Computed Effects of Mutations in an Antibody Fv Directed against an Archaeal Transcription Elongation Factor

The surface covered by the binder was a mixed one, formed by a cysteine-containing loop, a helix and the C-terminal tail of a transcription elongation factor from Candidatus Bathyarchaeota archaeon. The binder was an antibody Fv, numbered sequentially along each chain. All structures and outcomes below came from computational prediction, not measurement, and real binding may differ.

Target sequence: MGGKRRRKIIKRIVKRIPSIFICPYCGNRSITIEVNEEINEAFVKCGKCGANDTIKYAPPSEEVDIYNKFMDKYYKKAGPLK

Starting design, heavy-chain and light-chain: VH: QVQLQESGPGLVKPSETLSLTCTVSGGSVSSSYHRWGWIRQPPGKGLEWIGSIHLETITEYNPSLKSRVTISVDTSKNQFSLKMNSMTAADTAVYYCARARVVVSIGPGGGFGFVFDYWGQGTLVTVSS VL: QSALTQPPSVSGAPGQRVAISCTGSSANIGASNYVHWYQQLPRTAPKLLIYGSTSRASGVPDRFSGSQSGTSASLVITGLQPEDEADYFCQSYDFSLGSEVFGTGTKVTVL

Predicted starting complex, target first:
């Protein structure tokens, strides 16, 4: 009965982690990470170009670990330079 | 396999506008992973970056050329284009289109840059009366 | 007047080692900006050789290696082959100019 309202309230209390990480799509220092600890997911978004992805993680994980998973997915999708 | 091919006139009169098109095959000009750039090389000389476009609308230009350069995308033809106004003899060069992407790593020994991983064959543009 | 300076030419006999310097400044290589290297065979387009200062592009033999230190970078070719005769360009970003910049270029001659 309160599931939808509870999820909205949980989203309001999820701390948005400010970041100085560089976006691999546009090269700006504009990555932000919003962590949802309830489901162990992080929403990674570039504030400049809008590129984004959802990263599943295993606790404990730090901000840099989430960013590195985002980068790994980026490199797999972008293709190798190898 | 991504391929890029330049097309356009080989001869431009002084003060006229250069218009070049790059046709992309084996990939999408709308790819969020890539930038699409123009680089030129005067005969027997080095390479000069002109500008790049990302996500169809996000442009960056060499500041020395910015006042007379426009780069645009035509997604229906999978092409991107260069328009350069007020051409002079100093603009005579081979013009390349190229695909770029970000290379970045964090931590000790990390860094940042844009790399051009695929290039067109180039097209010579001569500015002469 | 490039922001990245390279020797105009270097030469070596087959099997020898040659090194190409790329000298920049605190506004480019010294700002932790990567250096990329391109090989340009006669009458052809440049081809990516080294990216991220040290990583070889796909299909590039391991006799090519890159490094970066301070405000400079280096490309080393060991076991020099006749097909390595080409022009080589470094590239980085210069935040003072606000531009991608290429080095002045180096012609490698195989004796």
């Amino acid at each position: 009965m309160g599931g939808k309202r509870r999820r909205k309230i949980i989203k309001r209390i999820v701390k948005r982690i400010p970041s100085i990480f560089i976006c691999p799509y546009c090269g700006n220092r504009s990555i932000t990470i919003e962590v949802n600890e309830e489901i162990n997911e992080a929403f990674v978004k570039c504030g400049k170009c809008g590129a984004n992805d959802t990263i599943k993680y295993a606790p404990p994980s730090e901000e840099v670990d989430i960013y590195n998973k985002f980068m790994d997915k980026y490199y797999k999708k972008a293709g190798p330079l190898k | 396999q991504v391929q890029l091919q330049e097309s356009g006139p080989g001869l431009v009169k002084p003060s006229e506008t250069l218009s070049l098109t790059c046709t992309v095959s084996g990939g999408s000009v709308s790819s969020s992973y890539h930038r699409w750039g123009w680089i030129r090389q005067p005969p027997g000389k080095g390479l000069e970056w002109i500008g790049s476009i990302h996500l169809e609308t996000i442009t960056e230009y060499n500041p020395s050329l910015k006042s007379r350069v426009t780069i645009s995308v035509d997604t229906s033809k999978n092409q991107f284009s260069l328009k350069m106004n007020s051409m002079t003899a100093a603009d005579t060069a081979v013009y390349y289109c190229a695909r770029a992407r970000v290379v970045v790593s964090i931590g000790p020994g990390g860094g940042f840059g844009f790399v051009f991983d695929y290039w067109g064959q180039g097209t010579l543009v001569t500015v002469s009366s | 007047q490039s922001a990245l300076t390279q020797p105009p030419s270097v030469s070596g006999a087959p099997g020898q080692r040659v090194a190409i310097s790329c000298t920049g400044s605190s506004a480019n290589i010294g700002a932790s900006n990567y250096v990329h290297w391109y090989q340009q065979l006669p009458r052809t387009a440049p081809k990516l050789l080294i990216y991220g200062s040290t990583s070889r592009a796909s299909g590039v033999p391991d006799r090519f290696s890159g490094s970066q230190s301070g405000t400079s970078a280096s490309l080393v070719i060991t076991g020099l082959q006749p097909e390595d005769e080409a022009d080589y360009f470094c590239q980085s970003y210069d935040f003072s100019l606000g531009s991608e910049v290429f080095g002045t270029g180096t012609k490698v001659t195989v004796l």

On the target, the loop supplied Ile22 to Arg29, with Lys48 and Cys49 from a second loop; the helix supplied Tyr67, Met71, Tyr74, Tyr75, Lys77 and Ala78; and the tail supplied Gly79 to Lys82. The heavy-chain made most of the modelled contacts, while the light-chain reached only Leu81 and Lys82. The starting design was the first incumbent.

1. With heavy-chain Tyr33 to Asp and light-chain Ser58 to Leu, the hold of the binder on the target was predicted to loosen. In CDR-H1, Tyr33 had packed against target Tyr25, Tyr74, Lys77 and Ala78. In CDR-L2, Ser58 had hydrogen-bonded to the backbone of target Lys82 through both its side chain and its own backbone. The model placed neither replacement reliably. Asp lacks an aromatic ring to cover the target's tyrosines, which may have contributed. The incumbent stayed.

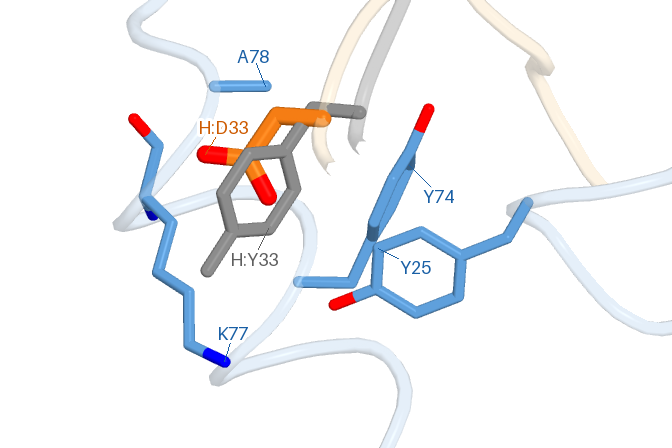
Close-up of heavy-chain Tyr33 to Asp near target Tyr25, Tyr74, Lys77 and Ala78, with the old side chain in gray, the new one in orange and the target residues in blue. In every panel, a dashed line is a polar contact in that particular model; the text follows the consensus of the predictions, so the two can differ.

2. Annotation // heavy-chain Arg101 to His with heavy-chain Val104 to Phe // probably a worse binder, by prediction. Both residues lay in CDR-H3. The Arg101 side chain had hydrogen-bonded to the backbone of target Ala78 and Gly79 and packed on Leu81; Val104 had packed on Ile22 and Met71, its backbone bonding to Tyr75. The new contacts could not be modelled with confidence. His is shorter than Arg and may not have replaced its reach into the tail. The incumbent was retained.

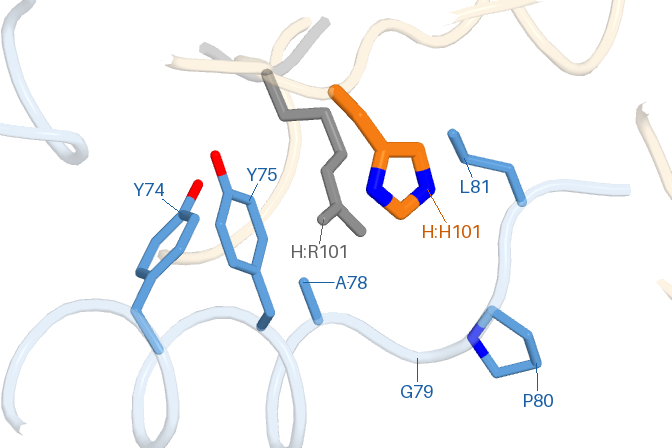
Close-up of heavy-chain Arg101 to His, with target Tyr74, Tyr75, Ala78, Gly79, Pro80 and Leu81.

3. The predicted effect of heavy-chain Val103 to Leu and heavy-chain Ile106 to Arg on binding was favorable. At CDR-H3 position 103, both side chains made only slight contact with target Tyr75 and Leu81. At position 106, Ile had packed on Phe21, Val64 and Tyr67, whereas Arg packed on Asn68 and formed a salt bridge with Asp72. That pairing of opposite charges plausibly helped. Heavy-chain Val102 also gained packing on Gly27. This design became the incumbent.

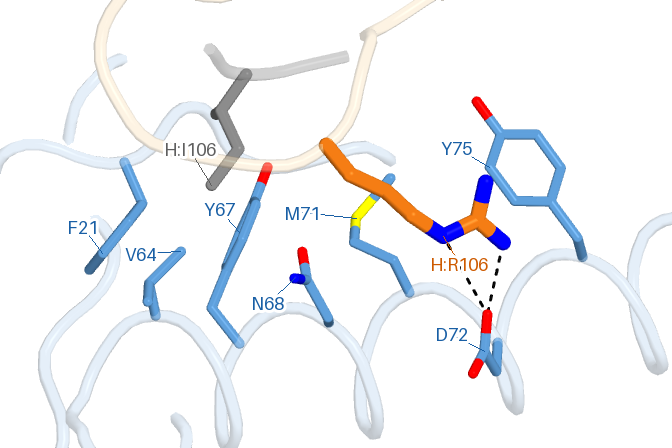
Close-up of heavy-chain Ile106 to Arg, with target Phe21, Val64, Tyr67, Asn68, Met71, Asp72 and Tyr75.

4. Scored the heavy-chain Tyr33 to Val, His54 to Arg and Phe112 to Gln variant; predicted verdict, strongly detrimental. Val33 still touched target Tyr25, Tyr74, Lys77 and Ala78. In CDR-H2, however, His54 had packed on Tyr25, Cys26 and Cys49, with a side-chain hydrogen bond to the backbone of Tyr25, and Arg54 only grazed Tyr25 and Cys49. In CDR-H3, Gln112 kept Gly27 but lost Ile22. Ser32 and Ile58 also lost their packing on Tyr25 and Cys49. New hydrogen bonds from Arg35, Val102 and Gly110 evidently did not compensate. The poorer packing around the loop may explain the large drop, though the three mutations cannot be separated. The incumbent stood.

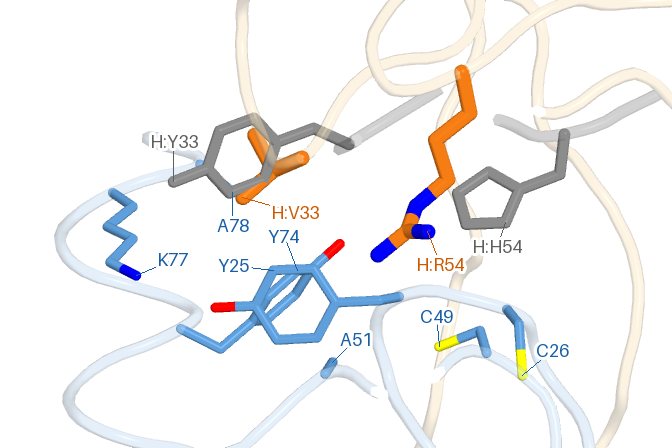
Close-up of heavy-chain Tyr33 to Val and His54 to Arg, with target Tyr25, Cys26, Cys49, Ala51, Tyr74, Lys77 and Ala78.

5. The variant with heavy-chain Tyr33 to Phe and Arg35 to Leu was predicted to show stronger binding than the running best. Phe33 kept all four of Tyr33's packing partners: target Tyr25, Tyr74, Lys77 and Ala78. Arg35, also in CDR-H1, had hydrogen-bonded through its side chain to the backbone of Cys26; Leu35 merely brushed Tyr25 and Cys26. The retained aromatic ring is consistent with tolerance at position 33, but the contacts do not explain the gain. Both mutations were carried forward in the new incumbent.

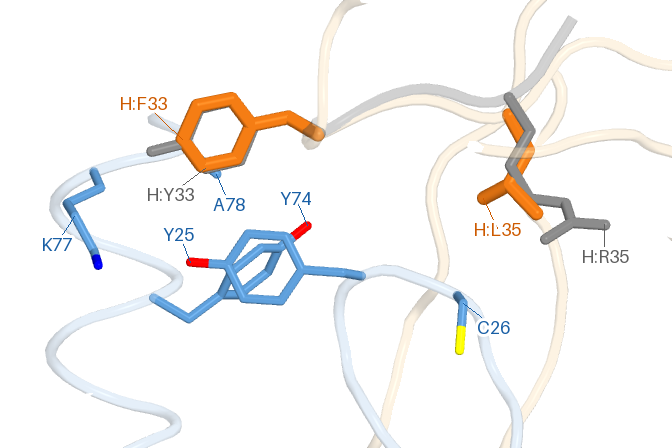
Close-up of heavy-chain Tyr33 to Phe and Arg35 to Leu, with target Tyr25, Cys26, Tyr74, Lys77 and Ala78.

6. In our computational screen, heavy-chain Ser32 to Ile with His54 to Tyr was predicted to weaken binding greatly. Ser32 had packed on target Tyr25, and His54 on Tyr25, Cys26 and Cys49. Neither new side chain could be placed dependably. Tyr is larger than His and may have fitted poorly beside the cysteine loop, but the pairing left the cause unresolved. The incumbent was unchanged.

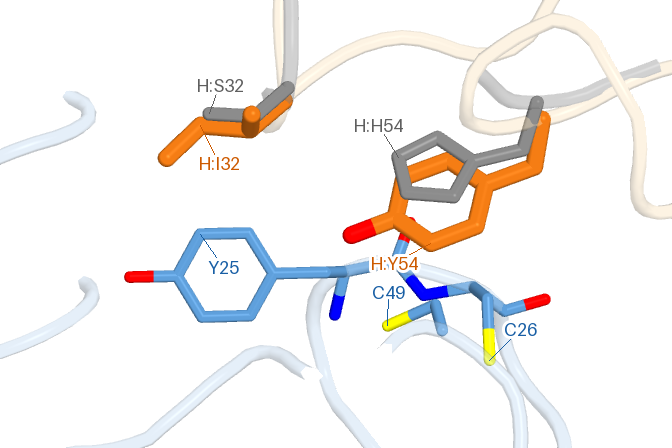
Close-up of heavy-chain His54 to Tyr and Ser32 to Ile, laid onto the earlier design's pose, with target Tyr25, Cys26 and Cys49.

7. With heavy-chain Phe33 to Ala, heavy-chain Glu60 to Gln and light-chain Ser58 to Leu, the predicted hold of the binder on the target loosened. Ala33 packed only on target Ala78, though its backbone gained a hydrogen bond to Tyr74. In CDR-H2, Glu60 had bonded to Asn28, while the Gln60 side chain bonded to the backbone of Cys26. Leu58 still packed on Lys82, and His54 gained a bond to the backbone of Tyr25. Loss of the large ring at position 33 is the likeliest cost. The incumbent remained in place.

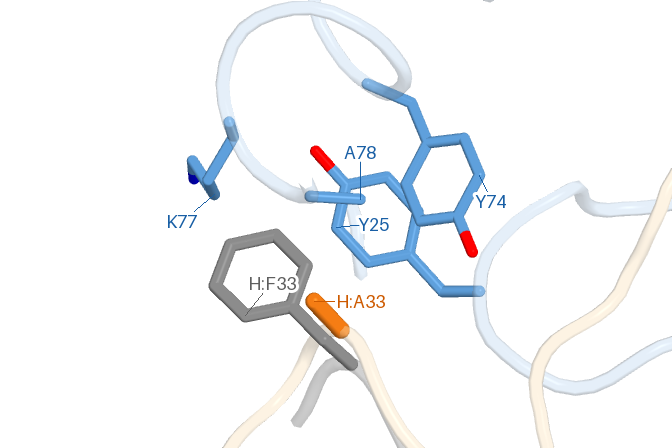
Close-up of heavy-chain Phe33 to Ala, with target Tyr25, Tyr74, Lys77 and Ala78.

8. Annotation // heavy-chain Val102 to Ile with heavy-chain Arg106 to Asn // probably a much worse binder, by prediction. In CDR-H3, Val102 had packed on target Pro24, Cys26 and Gly27, and Arg106 had packed on Asn68 and paired with Asp72. The replacements had no dependable placement. Asn carries no charge and could not have kept the salt bridge, a plausible part of the loss. The incumbent was kept.

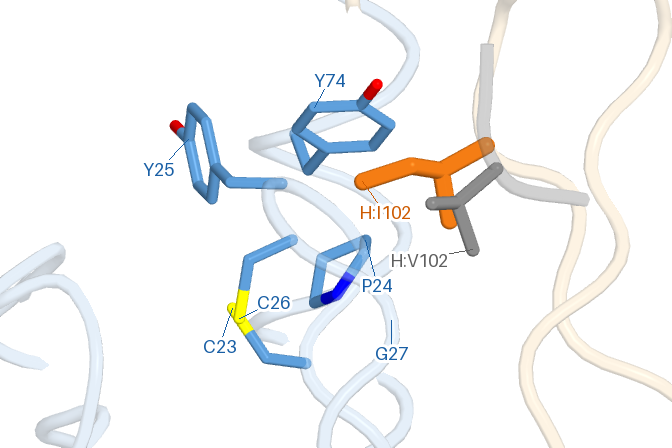
Close-up of heavy-chain Val102 to Ile, laid onto the earlier design's pose, with target Cys23, Pro24, Tyr25, Cys26, Gly27 and Tyr74.

9. The predicted effect of heavy-chain Ser32 to Ile, Leu103 to Ser and Phe112 to Ala on binding was favorable. Ile32 packed on target Tyr25, as Ser32 had. Ser103 gave up Leu103's marginal contacts with Tyr75 and Leu81, and Ala112 still packed on Ile22 and Gly27. Val104 gained Pro24 but lost its backbone hydrogen bond to Tyr75, while Arg106 gained packing on Met71. The greater nonpolar surface of Ile beside Tyr25 may have helped, though no single mutation can be credited. All three entered the new incumbent.

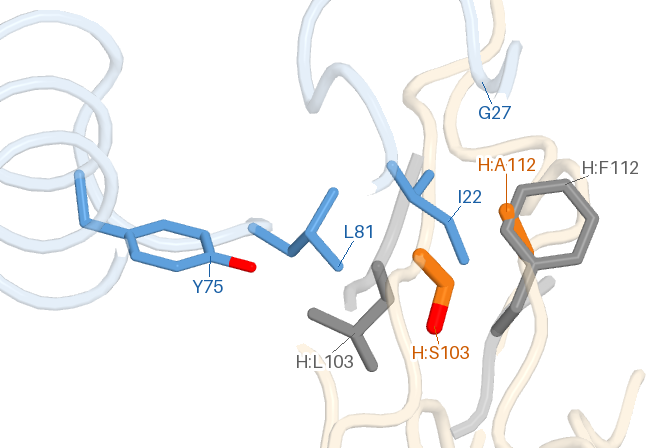
Close-up of heavy-chain Phe112 to Ala and Leu103 to Ser, with target Ile22, Gly27, Tyr75 and Leu81.

10. Scored the heavy-chain Arg101 to Ile and Val104 to Met variant; predicted verdict, strongly detrimental. Arg101 had bonded through its side chain to the backbone of target Gly79 and packed on Leu81; Val104 had packed on Ile22, Pro24 and Met71. No trustworthy contacts emerged for either replacement. The Ile side chain cannot hydrogen-bond, so that link to the tail was probably lost. The incumbent held its place.

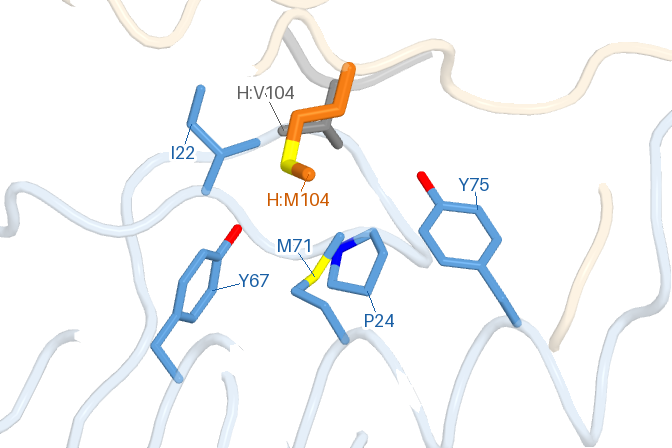
Close-up of heavy-chain Val104 to Met, laid onto the earlier design's pose, with target Ile22, Pro24, Tyr67, Met71 and Tyr75.

11. The variant with heavy-chain Arg101 to Lys and Arg106 to Pro was expected to show weaker binding than the running best. Lys101 kept its packing on target Leu81 but not the hydrogen bond to the backbone of Gly79. Arg106 had bonded to Asn68 and packed on Met71; Pro106 made no lasting contact. Positive charge alone thus seemed insufficient at position 101, although the loss at 106 may have contributed. The incumbent was not replaced.

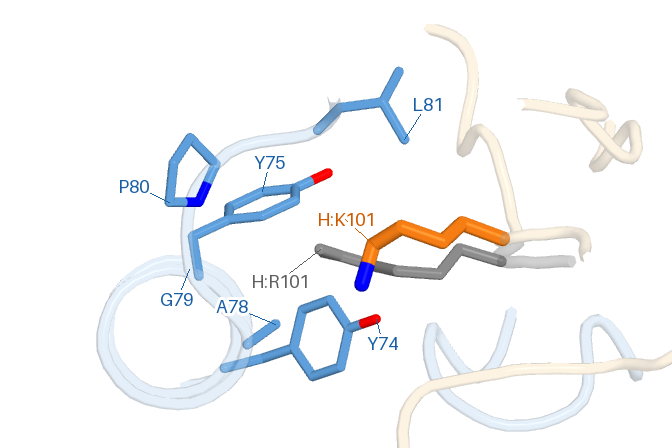
Close-up of heavy-chain Arg101 to Lys, with target Tyr74, Tyr75, Ala78, Gly79, Pro80 and Leu81.

12. In our computational screen, heavy-chain Leu35 to Ala with Arg101 to Tyr was predicted to weaken binding greatly. Leu35 had only skimmed target Tyr25 and Cys26, whereas Arg101 had held the Gly79 backbone and Leu81. The new contacts were too uncertain to interpret. Replacing the long, charged Arg was the more plausible cause, given how little Leu35 touched. The incumbent survived.

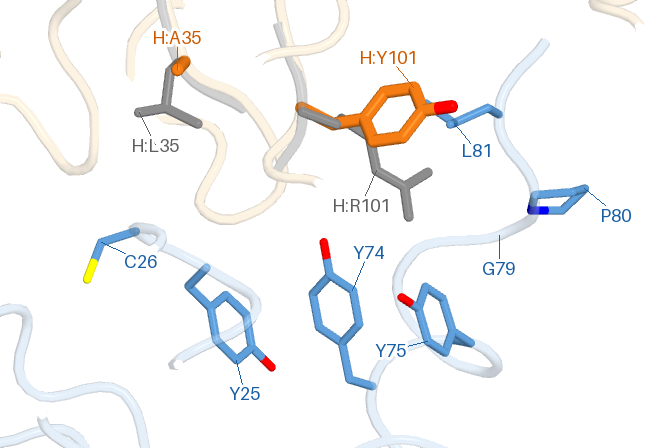
Close-up of heavy-chain Arg101 to Tyr and Leu35 to Ala, laid onto the earlier design's pose, with target Tyr25, Cys26, Tyr74, Tyr75, Gly79, Pro80 and Leu81.

13. With heavy-chain Val104 to Trp and light-chain Ser58 to Trp, the predicted hold of the binder on the target loosened greatly. Trp104 packed on target Tyr67 and Met71 and hydrogen-bonded to Tyr67, but lost Ile22 and Pro24. Trp58 still packed on Lys82. The binder shifted on the target, and Arg106 lost Met71. The bulk of Trp104 may have forced this shift. The incumbent was left as it was.

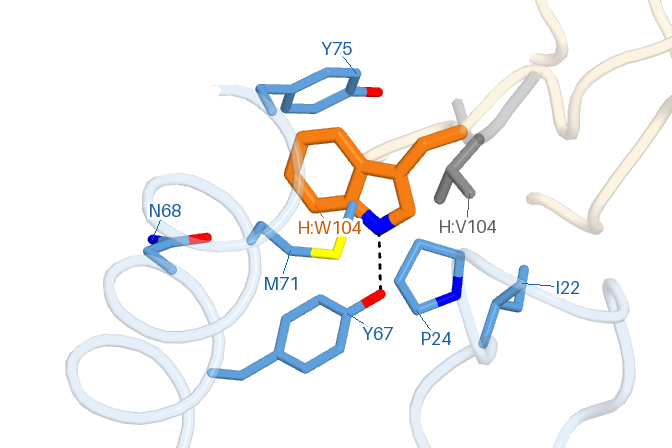
Close-up of heavy-chain Val104 to Trp, with target Ile22, Pro24, Tyr67, Asn68, Met71 and Tyr75.

14. Annotation // light-chain Tyr51 to Val with light-chain Ala57 to Thr // probably a better binder, by prediction. Val51, a framework residue, packed on target Leu81 as Tyr51 had, and Thr57 in CDR-L2 touched Lys82 as faintly as Ala57 had. Heavy-chain Arg101 gained a hydrogen bond to Tyr74, while heavy-chain Val115 lost Leu81 and light-chain Ser58 lost Lys82. The added bond may have helped, but the mixed changes do not settle the matter. This variant became the incumbent.

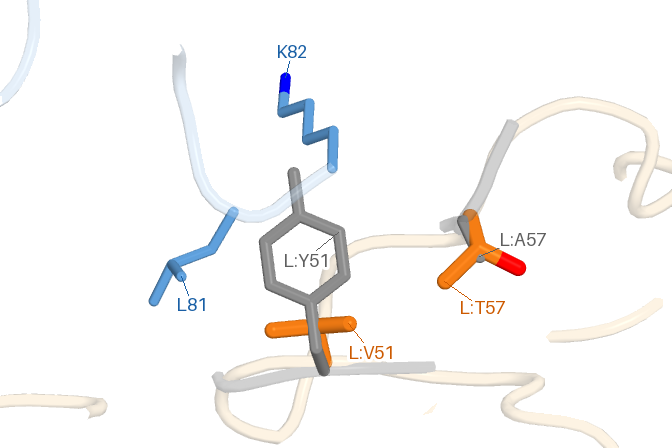
Close-up of light-chain Tyr51 to Val and Ala57 to Thr, with target Leu81 and Lys82.

15. The predicted effect of heavy-chain Leu35 to Phe, Leu55 to Phe and Gly111 to Ser on binding was detrimental. Phe35 packed more fully on target Cys26, but Phe55 lost Leu55's faint contact with Cys49. Ser111 touched Ile22 and Arg29 as lightly as Gly111 had. His54 lost its packing on Tyr25 and Cys26, and Ile58 moved from Cys49 to Cys26. The larger Phe side chains may have disturbed this region. The incumbent was therefore retained.

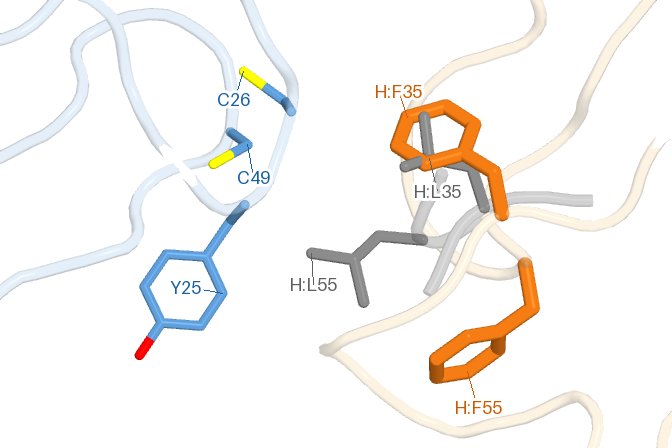
Close-up of heavy-chain Leu35 to Phe and Leu55 to Phe, with target Tyr25, Cys26 and Cys49.

The design from paragraph 14 was the overall best, and was predicted to be far better than the starting design.

Final design, heavy-chain and light-chain: VH: QVQLQESGPGLVKPSETLSLTCTVSGGSVSSIFHLWGWIRQPPGKGLEWIGSIHLETITEYNPSLKSRVTISVDTSKNQFSLKMNSMTAADTAVYYCARARVSVSRGPGGGAGFVFDYWGQGTLVTVSS VL: QSALTQPPSVSGAPGQRVAISCTGSSANIGASNYVHWYQQLPRTAPKLLIVGSTSRTSGVPDRFSGSQSGTSASLVITGLQPEDEADYFCQSYDFSLGSEVFGTGTKVTVL

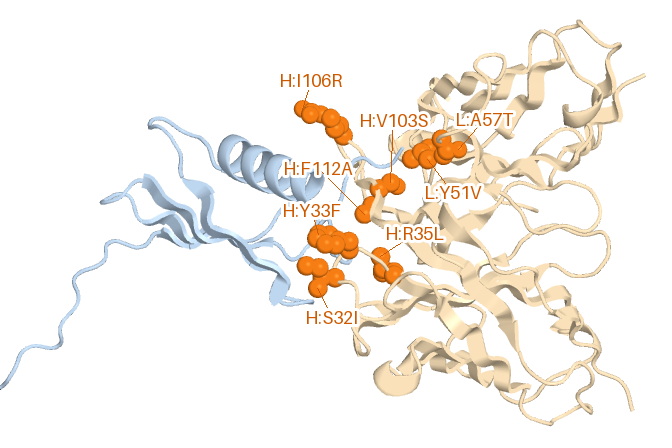
The whole final complex, with the target in pale blue, the binder in pale orange and the side chains that differ from the start as orange spheres.

Taken together, the predictions favored a heavy-chain that packed against the target's cysteine loop and helix while gripping its tail. Position 33 favored an aromatic side chain against Tyr25 and Tyr74: Phe served in place of Tyr, whereas designs with Asp, Val or Ala fared worse. Position 101 favored Arg, which bonded to the tail backbone and packed on Leu81; His, Ile, Lys and Tyr all appeared in weaker designs. Position 104 favored compact Val against Ile22, Pro24 and Met71, with Phe, Met and Trp best avoided. His54 was worth keeping beside Tyr25, Cys26 and Cys49, since designs with Arg or Tyr there fell far behind.

Other lessons were less certain, because mutations were always combined. Arg106 accompanied a gain and its replacement by Asn or Pro accompanied losses, yet its contacts varied and were absent from the final interface. Nonpolar Ile32 and small Ala112 were accepted, as was Leu35, while Ala or Phe at position 35 occurred only in weaker designs. On the light-chain, Val51 sufficed against Leu81. Leu or Trp at position 58 never accompanied a gain, but Ser58's own contact with Lys82 proved dispensable.